Designing a nanobody against small ribosomal subunit protein uS9

Target, uS9: MIAVKKDKINGDALGTGRRKSSVARVRVRPGSGKITINGKSIEEYFVNDQHRYAITETLEAAGLTESVDLLIRVSGGGMTGQAGAVRMGLARALCSHDEALHDPMREGSFLTRDSRMKERKKPGLRGARRGVQFSKR

Starting nanobody, numbered sequentially along its chain: QVKLQESGGGLVQPGGSLRLSCASSVPVRRLFLMGWYRQAPGKQRELVAGIFGGGKTYYADSVKGRFTISRDDAKNTVFLQMNSLTTEDTAVYYCNAHIFDPPGYNQYWGQGTQVTVSS

Predicted structure:
């Protein structure tokens, strides 16, 4: 993986995201839509639909669902915090190569932790909320 | 390699309109972001408008409400409709695309087209 040819205009896009005590390191490369999180598929790592959607929503909005692979390392906190960290890390990776992309990514809601428009309560979750409120920006 | 061909620039009076086009050698829906930067004499190049592969649009504050970006996926073409032009819009406009293509993340640029707003 590191031995793949790299030059100064090419290479993986890298981003780090944080949410509460969760930290995610996200690596984006051309690919076919494979998402690997701590060595597992996204379905194996995030069993909750909302956590998976927090990540796939960004790819869908950017039009990248079938054209990139993601390699993700995440640690700390609970699964909701980790999903938020991954989302932020992914957005930062996507704008890492051109500072001019920051405003477009921000206005498209890629750089916010907030996915509340699509979040829903799920049967079996503790309480009415998971105890994490996505902040507004 | 992505090739971009822009057209539609020219001379227009203040208050007038122009429509820029940019044809892409690859489907626009495969591009992460496609749009236009502009560079006025003595100024830095700035991103003016863009459209993400998923369809979301972006506009710089200086052009919001006056410029509209759109795409025709069948023609692999993105359009910038520029209305209510002022002399502040005078610049070379460069079509630009961001894509994740092997071996990694890349940007591609058109040659630029001059837009001049003058009485």
């Amino acid at each position: 993986m590191i031995a793949v040819k790299k030059d100064k205009i090419n290479g993986d896009a890298l981003g780090t995201g944080r949410r509460k005590s969760s930290v995610a390191r996200v690596r984006v490369r051309p690919g076919s839509g494979k998402i690997t999180i701590n060595g597992k598929s996204i379905e194996e790592y995030f069993v909750n639909d909302q956590h998976r959607y927090a990540i796939t929503e960004t790819l869908e909005a950017a039009g990248l669902t079938e054209s990139v692979d993601l390699l993700i390392r995440v640690s700390g906190g609970g699964m909701t915090g980790q999903a938020g960290a991954v989302r932020m890390g992914l957005a930062r990776a996507l704008c890492s190569h051109d500072e001019a992309l920051h405003d477009p990514m921000r206005e498209g809601s890629f750089l916010t932790r907030d996915s509340r428009m699509k979040e829903r309560k799920k049967p079996g979750l503790r309480g009415a909320r998971r105890g994490v409120q996505f902040s507004k920006r | 390699q992505v090739k971009l061909q822009e057209s539609g620039g020219g001379l227009v009076q203040p208050g007038g309109s122009l429509r820029l086009s940019c044809a892409s050698s690859v489907p626009v829906r495969r591009l992460f972001l496609m749009g236009w930067y502009r560079q006025a004499p003595g100024k830095q190049r700035e991103l003016v408008a863009g459209i993400f592969g998923g369809g979301k649009t972006y506009y710089a504050d200086s052009v919001k409400g006056r410029f509209t970006i759109s795409r025709d996926d069948a023609k692999n073409t993105v359009f910038l409709q520029m209305n209510s032009l002022t002399t502040e819009d005078t610049a070379v406009y460069y079509c630009n695309a961001h894509i994740f293509d092997p071996p990694g993340y890349n940007q591609y640029w058109g040659q630029g087209t001059q837009v001049t707003v003058s009485s």

All structures and binding effects described here come from computation, not from measurement.

1. In the binder's CDR3, F100 rests against the target's nonpolar A13, V28, L64, V68 and L94. What does F100W do? Prediction: The change is predicted to be neutral, so the starting design stays. Tryptophan keeps those contacts and reaches target H97, while binder K56 meets target F110. The patch seems to accept either aromatic side chain.

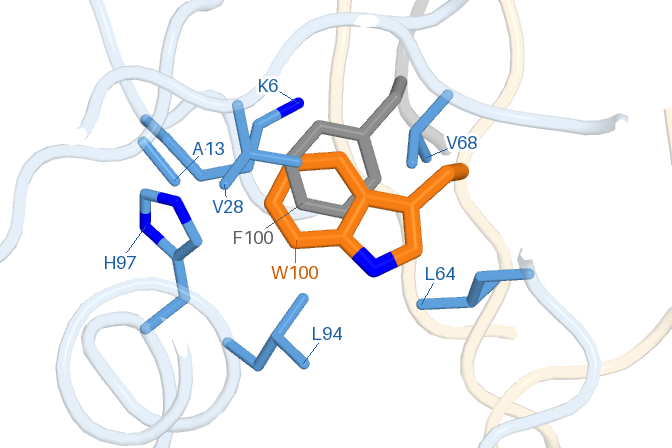
F100W near target V28, L64, L94 and H97, with the old side chain gray, the new one orange and target residues blue. These views use one predicted model apiece and draw its polar contacts as dashes; some don't hold up in repeat predictions, and the text doesn't count them.

2. Binder F32, in CDR1, lies against target A62, L64, L94 and M105, and Y58, in CDR2, against target D103, P104 and E107. How does F32L/Y58L fare? Prediction: Predicted binding is much weaker, and the mutant cannot be placed reliably on the target. Leucine is hydrophobic but may cover these surfaces less well than a broad ring. Either change could be responsible.

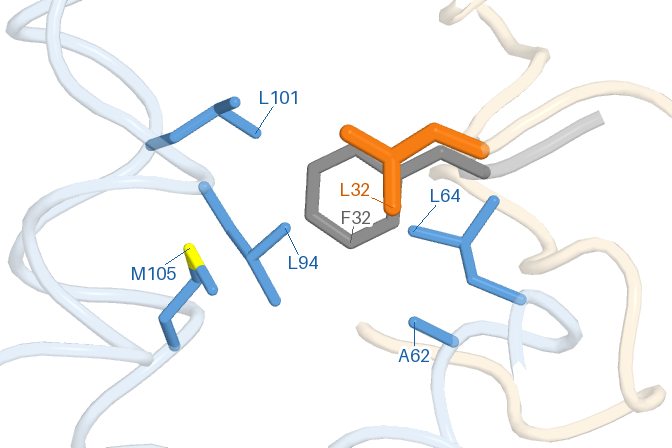
F32L with target A62, L64, L94, L101 and M105.

3. In CDR3, binder Y105 touches target H97, while its neighbor N106 makes no lasting contact. What follows from Y105S/N106D? Prediction: The mutant is predicted to bind worse. The binder shifts, and S105 hydrogen-bonds to target D98, but binder Y37 and H98 lose their hold on that residue. New contacts from binder F32 and L33 to target L101, and from L33 to target P104, apparently do not compensate.

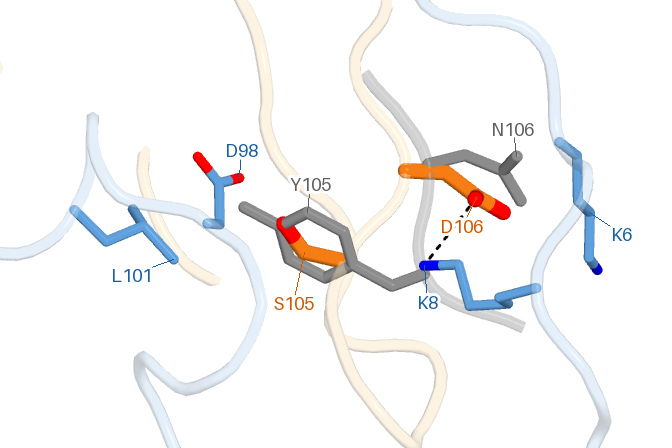
Y105S/N106D in superimposed designs, with target K6, K8, D98 and L101.

4. Binder F52, in CDR2, covers target P104, M105 and F110, and H98, in CDR3, meets target D98 and L101. What is the effect of F52L/H98Y? Prediction: The pair is expected to hurt badly, leaving no dependable model of the complex. Leucine may underfill the hydrophobic site, or tyrosine may fit poorly in place of histidine.

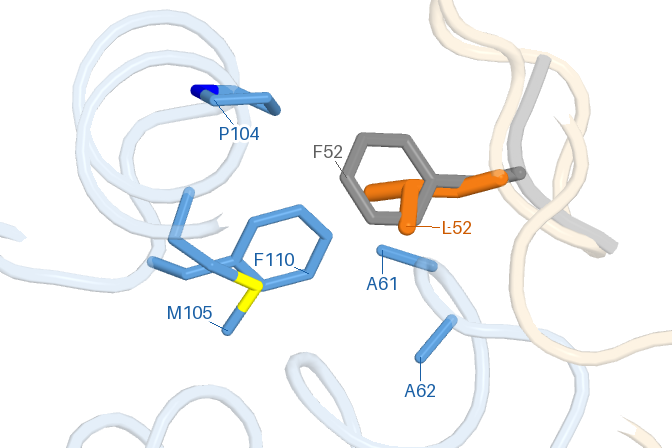
F52L overlaid on the earlier complex, near target P104, M105 and F110.

5. Binder F32 sits among nonpolar target residues, and binder H98 lies beside the target's acidic D98. How does F32Y/H98R compare with the best design so far? Prediction: It is predicted to be strongly deleterious, and the binder's position becomes uncertain. Arginine could in principle pair with the aspartate, but tyrosine may bring a hydroxyl into an oily site with no hydrogen-bond partner. This mutant alone cannot separate the two changes.

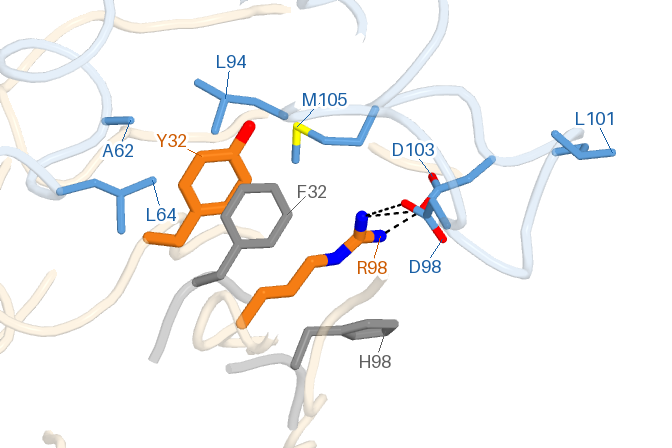
F32Y/H98R with target L64, L94, D98, L101 and M105.

6. In CDR1, binder R29 only grazes target G63, whereas F32 nestles against target A62, L64, L94 and M105. What happens with R29Y/F32E? Prediction: The changes are predicted to diminish binding sharply, and no trustworthy binding arrangement emerges. Burying a charge among leucines and methionine is costly, which makes F32E the likelier cause, though it is not tested alone.

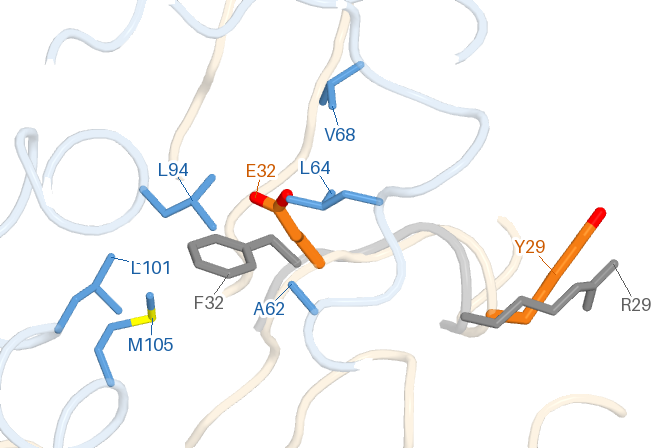
R29Y/F32E overlaid on the earlier complex, with target A62, L64, L94 and M105.

7. Binder Y59, in CDR2, just brushes target E107, and F100 occupies the patch around target V28, L64 and L94. What does Y59N/F100W bring? Prediction: Predicted binding is stronger, and this mutant becomes the best design so far. W100 now reaches target R29 and P30 and leaves A13. Binder Y105 settles against target I9, adding a backbone hydrogen bond, and binder K56 meets target F110. Since F100W alone is predicted to be neutral, the gain seems to need Y59N, by itself or in combination. N59 still only brushes target E107, so its own contacts offer no explanation.

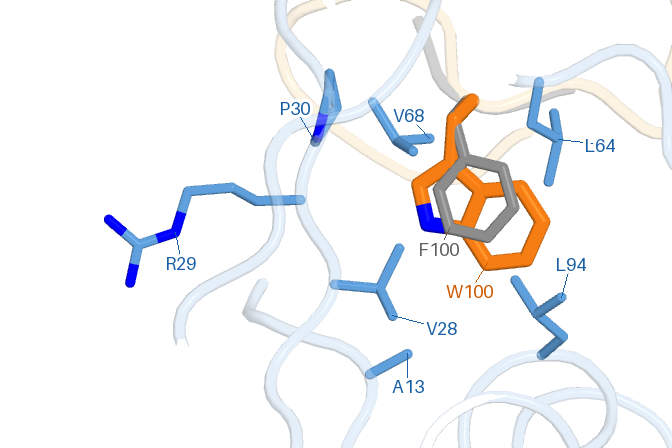
F100W with target V28, R29, P30, L64, V68 and L94.

8. Binder L31, in CDR1, makes only glancing contact with target A62. With Y59N/F100W in place, what does L31V do? Prediction: The change is expected to help and is carried forward. V31 remains at the margin, while binder L33 gains contact with target P104. Binder Y37 and W109 lose hydrogen bonds to target D98 and D7, respectively, and binder Y108 leaves target K6. These contacts do not readily explain the gain; the smaller, branched valine may subtly reshape the loop.

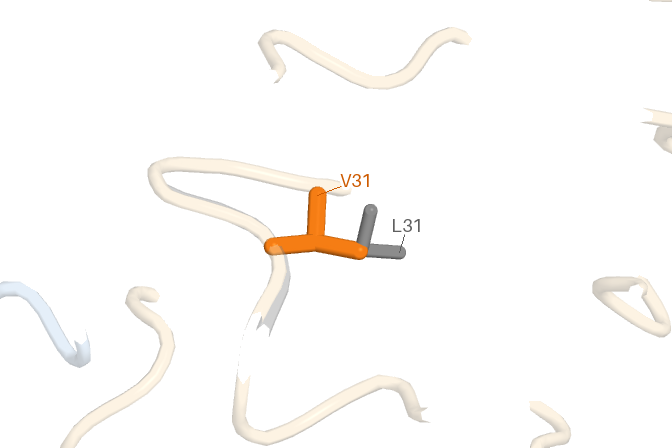
L31V, with no target residue close enough to be drawn.

9. Binder V28, in CDR1, has no regular target partner, and binder H98 touches target D98 and L101. How does V28I/H98R perform? Prediction: Predicted binding is about the same, and the changes are not kept. I28 makes no lasting contact. R98 forms a salt bridge with target D98 and still touches L101, and binder Y105 also hydrogen-bonds to that aspartate. The cost of stripping water from the charges may offset their attraction. This tolerance of arginine points to F32Y as the problem in mutant 5, although the background differs.

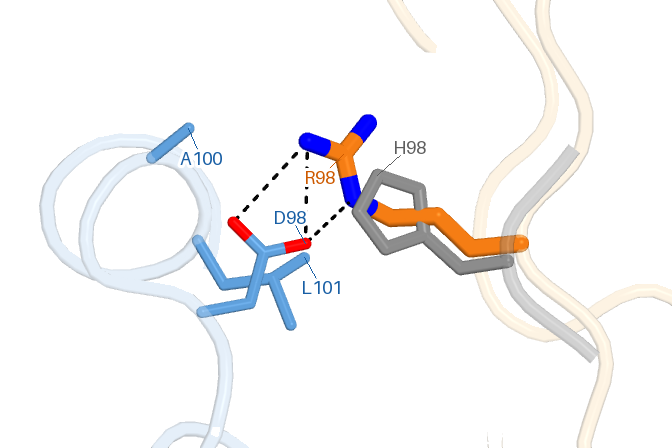
H98R with target D98, A100 and L101.

10. Binder P102, in CDR3, leans on target P30, while binder V28 stays clear of the interface. What comes of V28I/P102E? Prediction: The pair is predicted to be neutral and is set aside. I28 again finds no partner, and E102 scarcely reaches target P30, while binder Y108 and W109 meet target K6 and K5, respectively. The contact between the prolines appears dispensable.

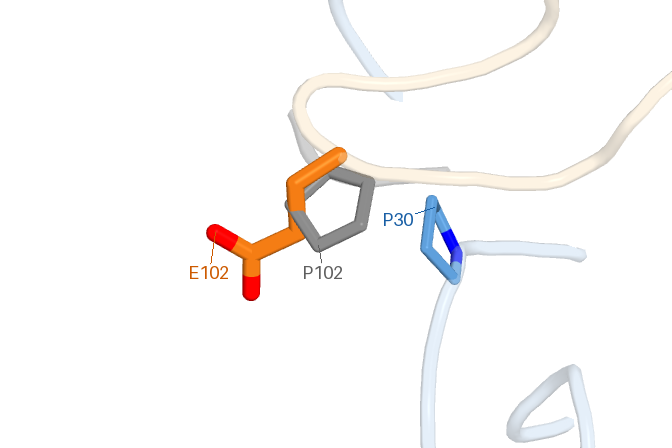
P102E beside target P30.

11. Binder Y58 lies across target D103, P104 and E107, and Y108, in CDR3, touches target K5. How does Y58R/Y108F fare? Prediction: This mutant is predicted to bind far worse, with no reliable placement on the target. Arginine might seem suited to the acidic neighbors, but the site may depend more on a flat ring against the proline. Losing the hydroxyl of binder Y108 could also contribute.

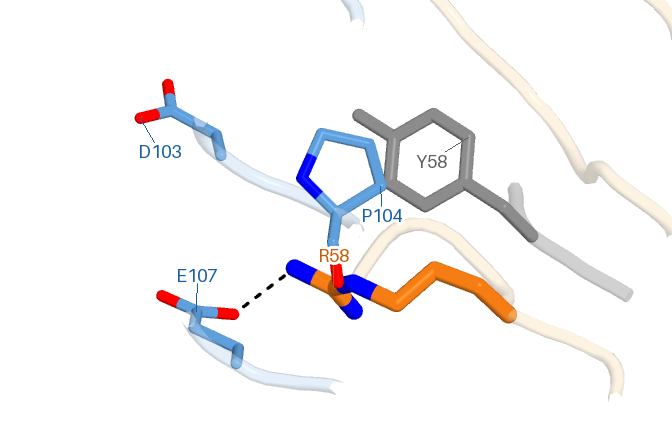
Y58R with target D103, P104 and E107.

12. Binder H98 contacts target D98 and L101. Q107, also in CDR3, hydrogen-bonds to target D98 and, backbone to backbone, to target D7. What is the result of H98Y/Q107Y? Prediction: Predicted binding is much weaker. Y98 touches target L101 but not D98. Y107 keeps a hydrogen bond to target D98, but its backbone now pairs with target K5, and binder K56 ends up near the like charge of target R87. The added rings may crowd this region. H98Y also appears in mutant 4, which makes it suspect without isolating it.

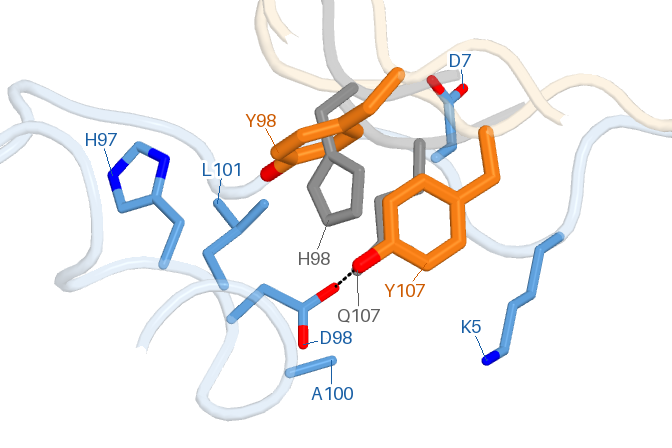
H98Y/Q107Y with target K5, D7, H97, D98 and L101.

13. Binder Y58 covers target D103, P104 and E107, while G104, in CDR3, skims target I9, G11 and P30. What does Y58H/G104I do? Prediction: The changes are expected to hurt severely, and the model settles on no convincing complex. Histidine's smaller, more polar ring may be a poor substitute for tyrosine. Isoleucine may also obstruct a loop that relies on glycine's small size and flexibility.

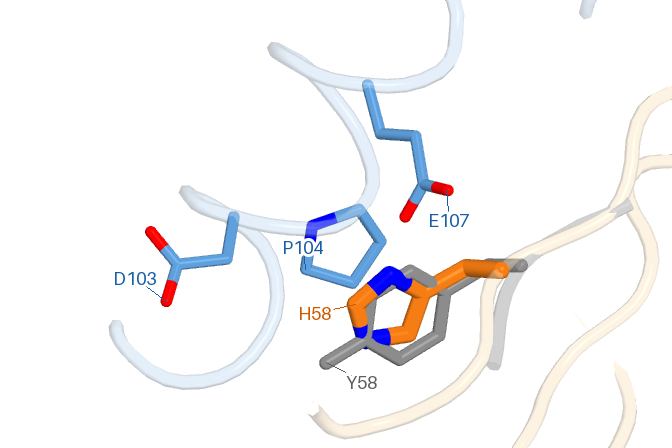
Y58H with target D103, P104 and E107.

14. Binder Y105 now rests on target I9 and H97, with a backbone hydrogen bond to I9, and binder N106 touches target K8. How does Y105T/N106D compare? Prediction: It is predicted to be highly deleterious. The binder shifts, its T105 and H98 hydrogen-bond to target D98, and its K56 meets target A61. D106 finds no stable partner, and binder W100 loses target P30 and H97. As in mutant 3, a small polar residue seems unable to replace the ring, but both mutants carry N106D, which could equally be the cause.

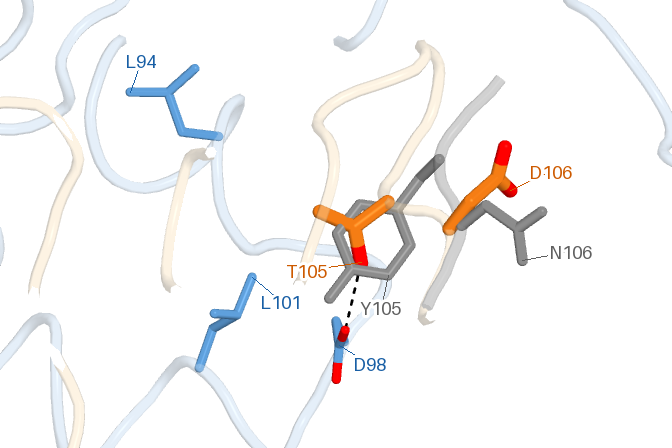
Y105T/N106D in superimposed designs, with target L94, D98 and L101.

15. In CDR3, binder P102 contacts target P30, and binder P103 contacts target K8. What is the effect of P102E/P103Y? Prediction: The pair is predicted to boost binding and is kept. E102 only grazes target P30, Y103 only grazes target N10, and binder W100 loses target L94, so direct contacts do not account for the gain. Removing the rigid prolines may let the loop settle more comfortably. The neutral prediction for mutant 10 suggests that P103Y matters, alone or with P102E.

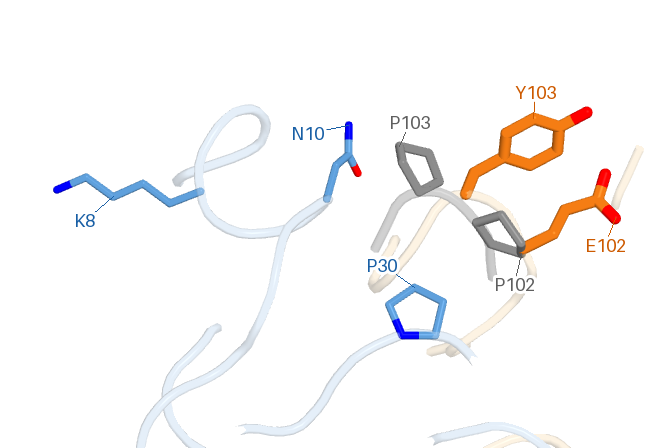
P102E/P103Y with target K8, N10 and P30.

The best design overall carries L31V/Y59N/F100W/P102E/P103Y. It is predicted to bind far better than the starting nanobody, and its interface is modelled with confidence.

Final sequence: QVKLQESGGGLVQPGGSLRLSCASSVPVRRVFLMGWYRQAPGKQRELVAGIFGGGKTYNADSVKGRFTISRDDAKNTVFLQMNSLTTEDTAVYYCNAHIWDEYGYNQYWGQGTQVTVSS

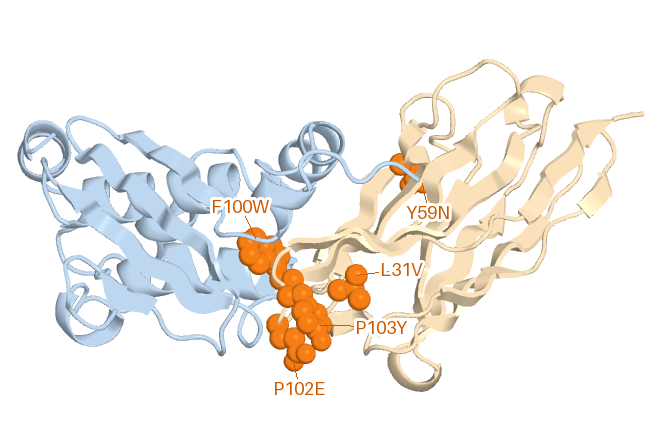
The final complex, with the target pale blue, the binder pale orange and the side chains that differ from the start as orange spheres.

The predictions favor a binder that covers this target's nonpolar patches with aromatic rings. Binder F32 lies on target A62, L64, L94, L101 and M105, and binder F52 on target P104, M105 and F110. Binder Y58 spans target D103, P104 and E107, and binder Y105 meets target I9, H97 and L101. Every mutant replacing one of these rings is predicted to bind worse, though each carries a second change. Binder position 100 accepts phenylalanine or tryptophan against target V28, L64 and V68.

Polar contacts surround this core. Binder Q107 hydrogen-bonds to target D98, binder G54 and K56 to the backbone of target A61 and G108, respectively, and binder K64 forms a salt bridge with target E107. Histidine or arginine suits binder position 98.

The predictions argue against polar or smaller side chains at binder position 32, shrinking or charging the other core rings, and, more tentatively, tyrosine at 98, bulk at 104 or aspartate at 106. They favor keeping the core and varying its margins, as at binder positions 31, 59, 102 and 103, where the retained side chains hardly touch the target.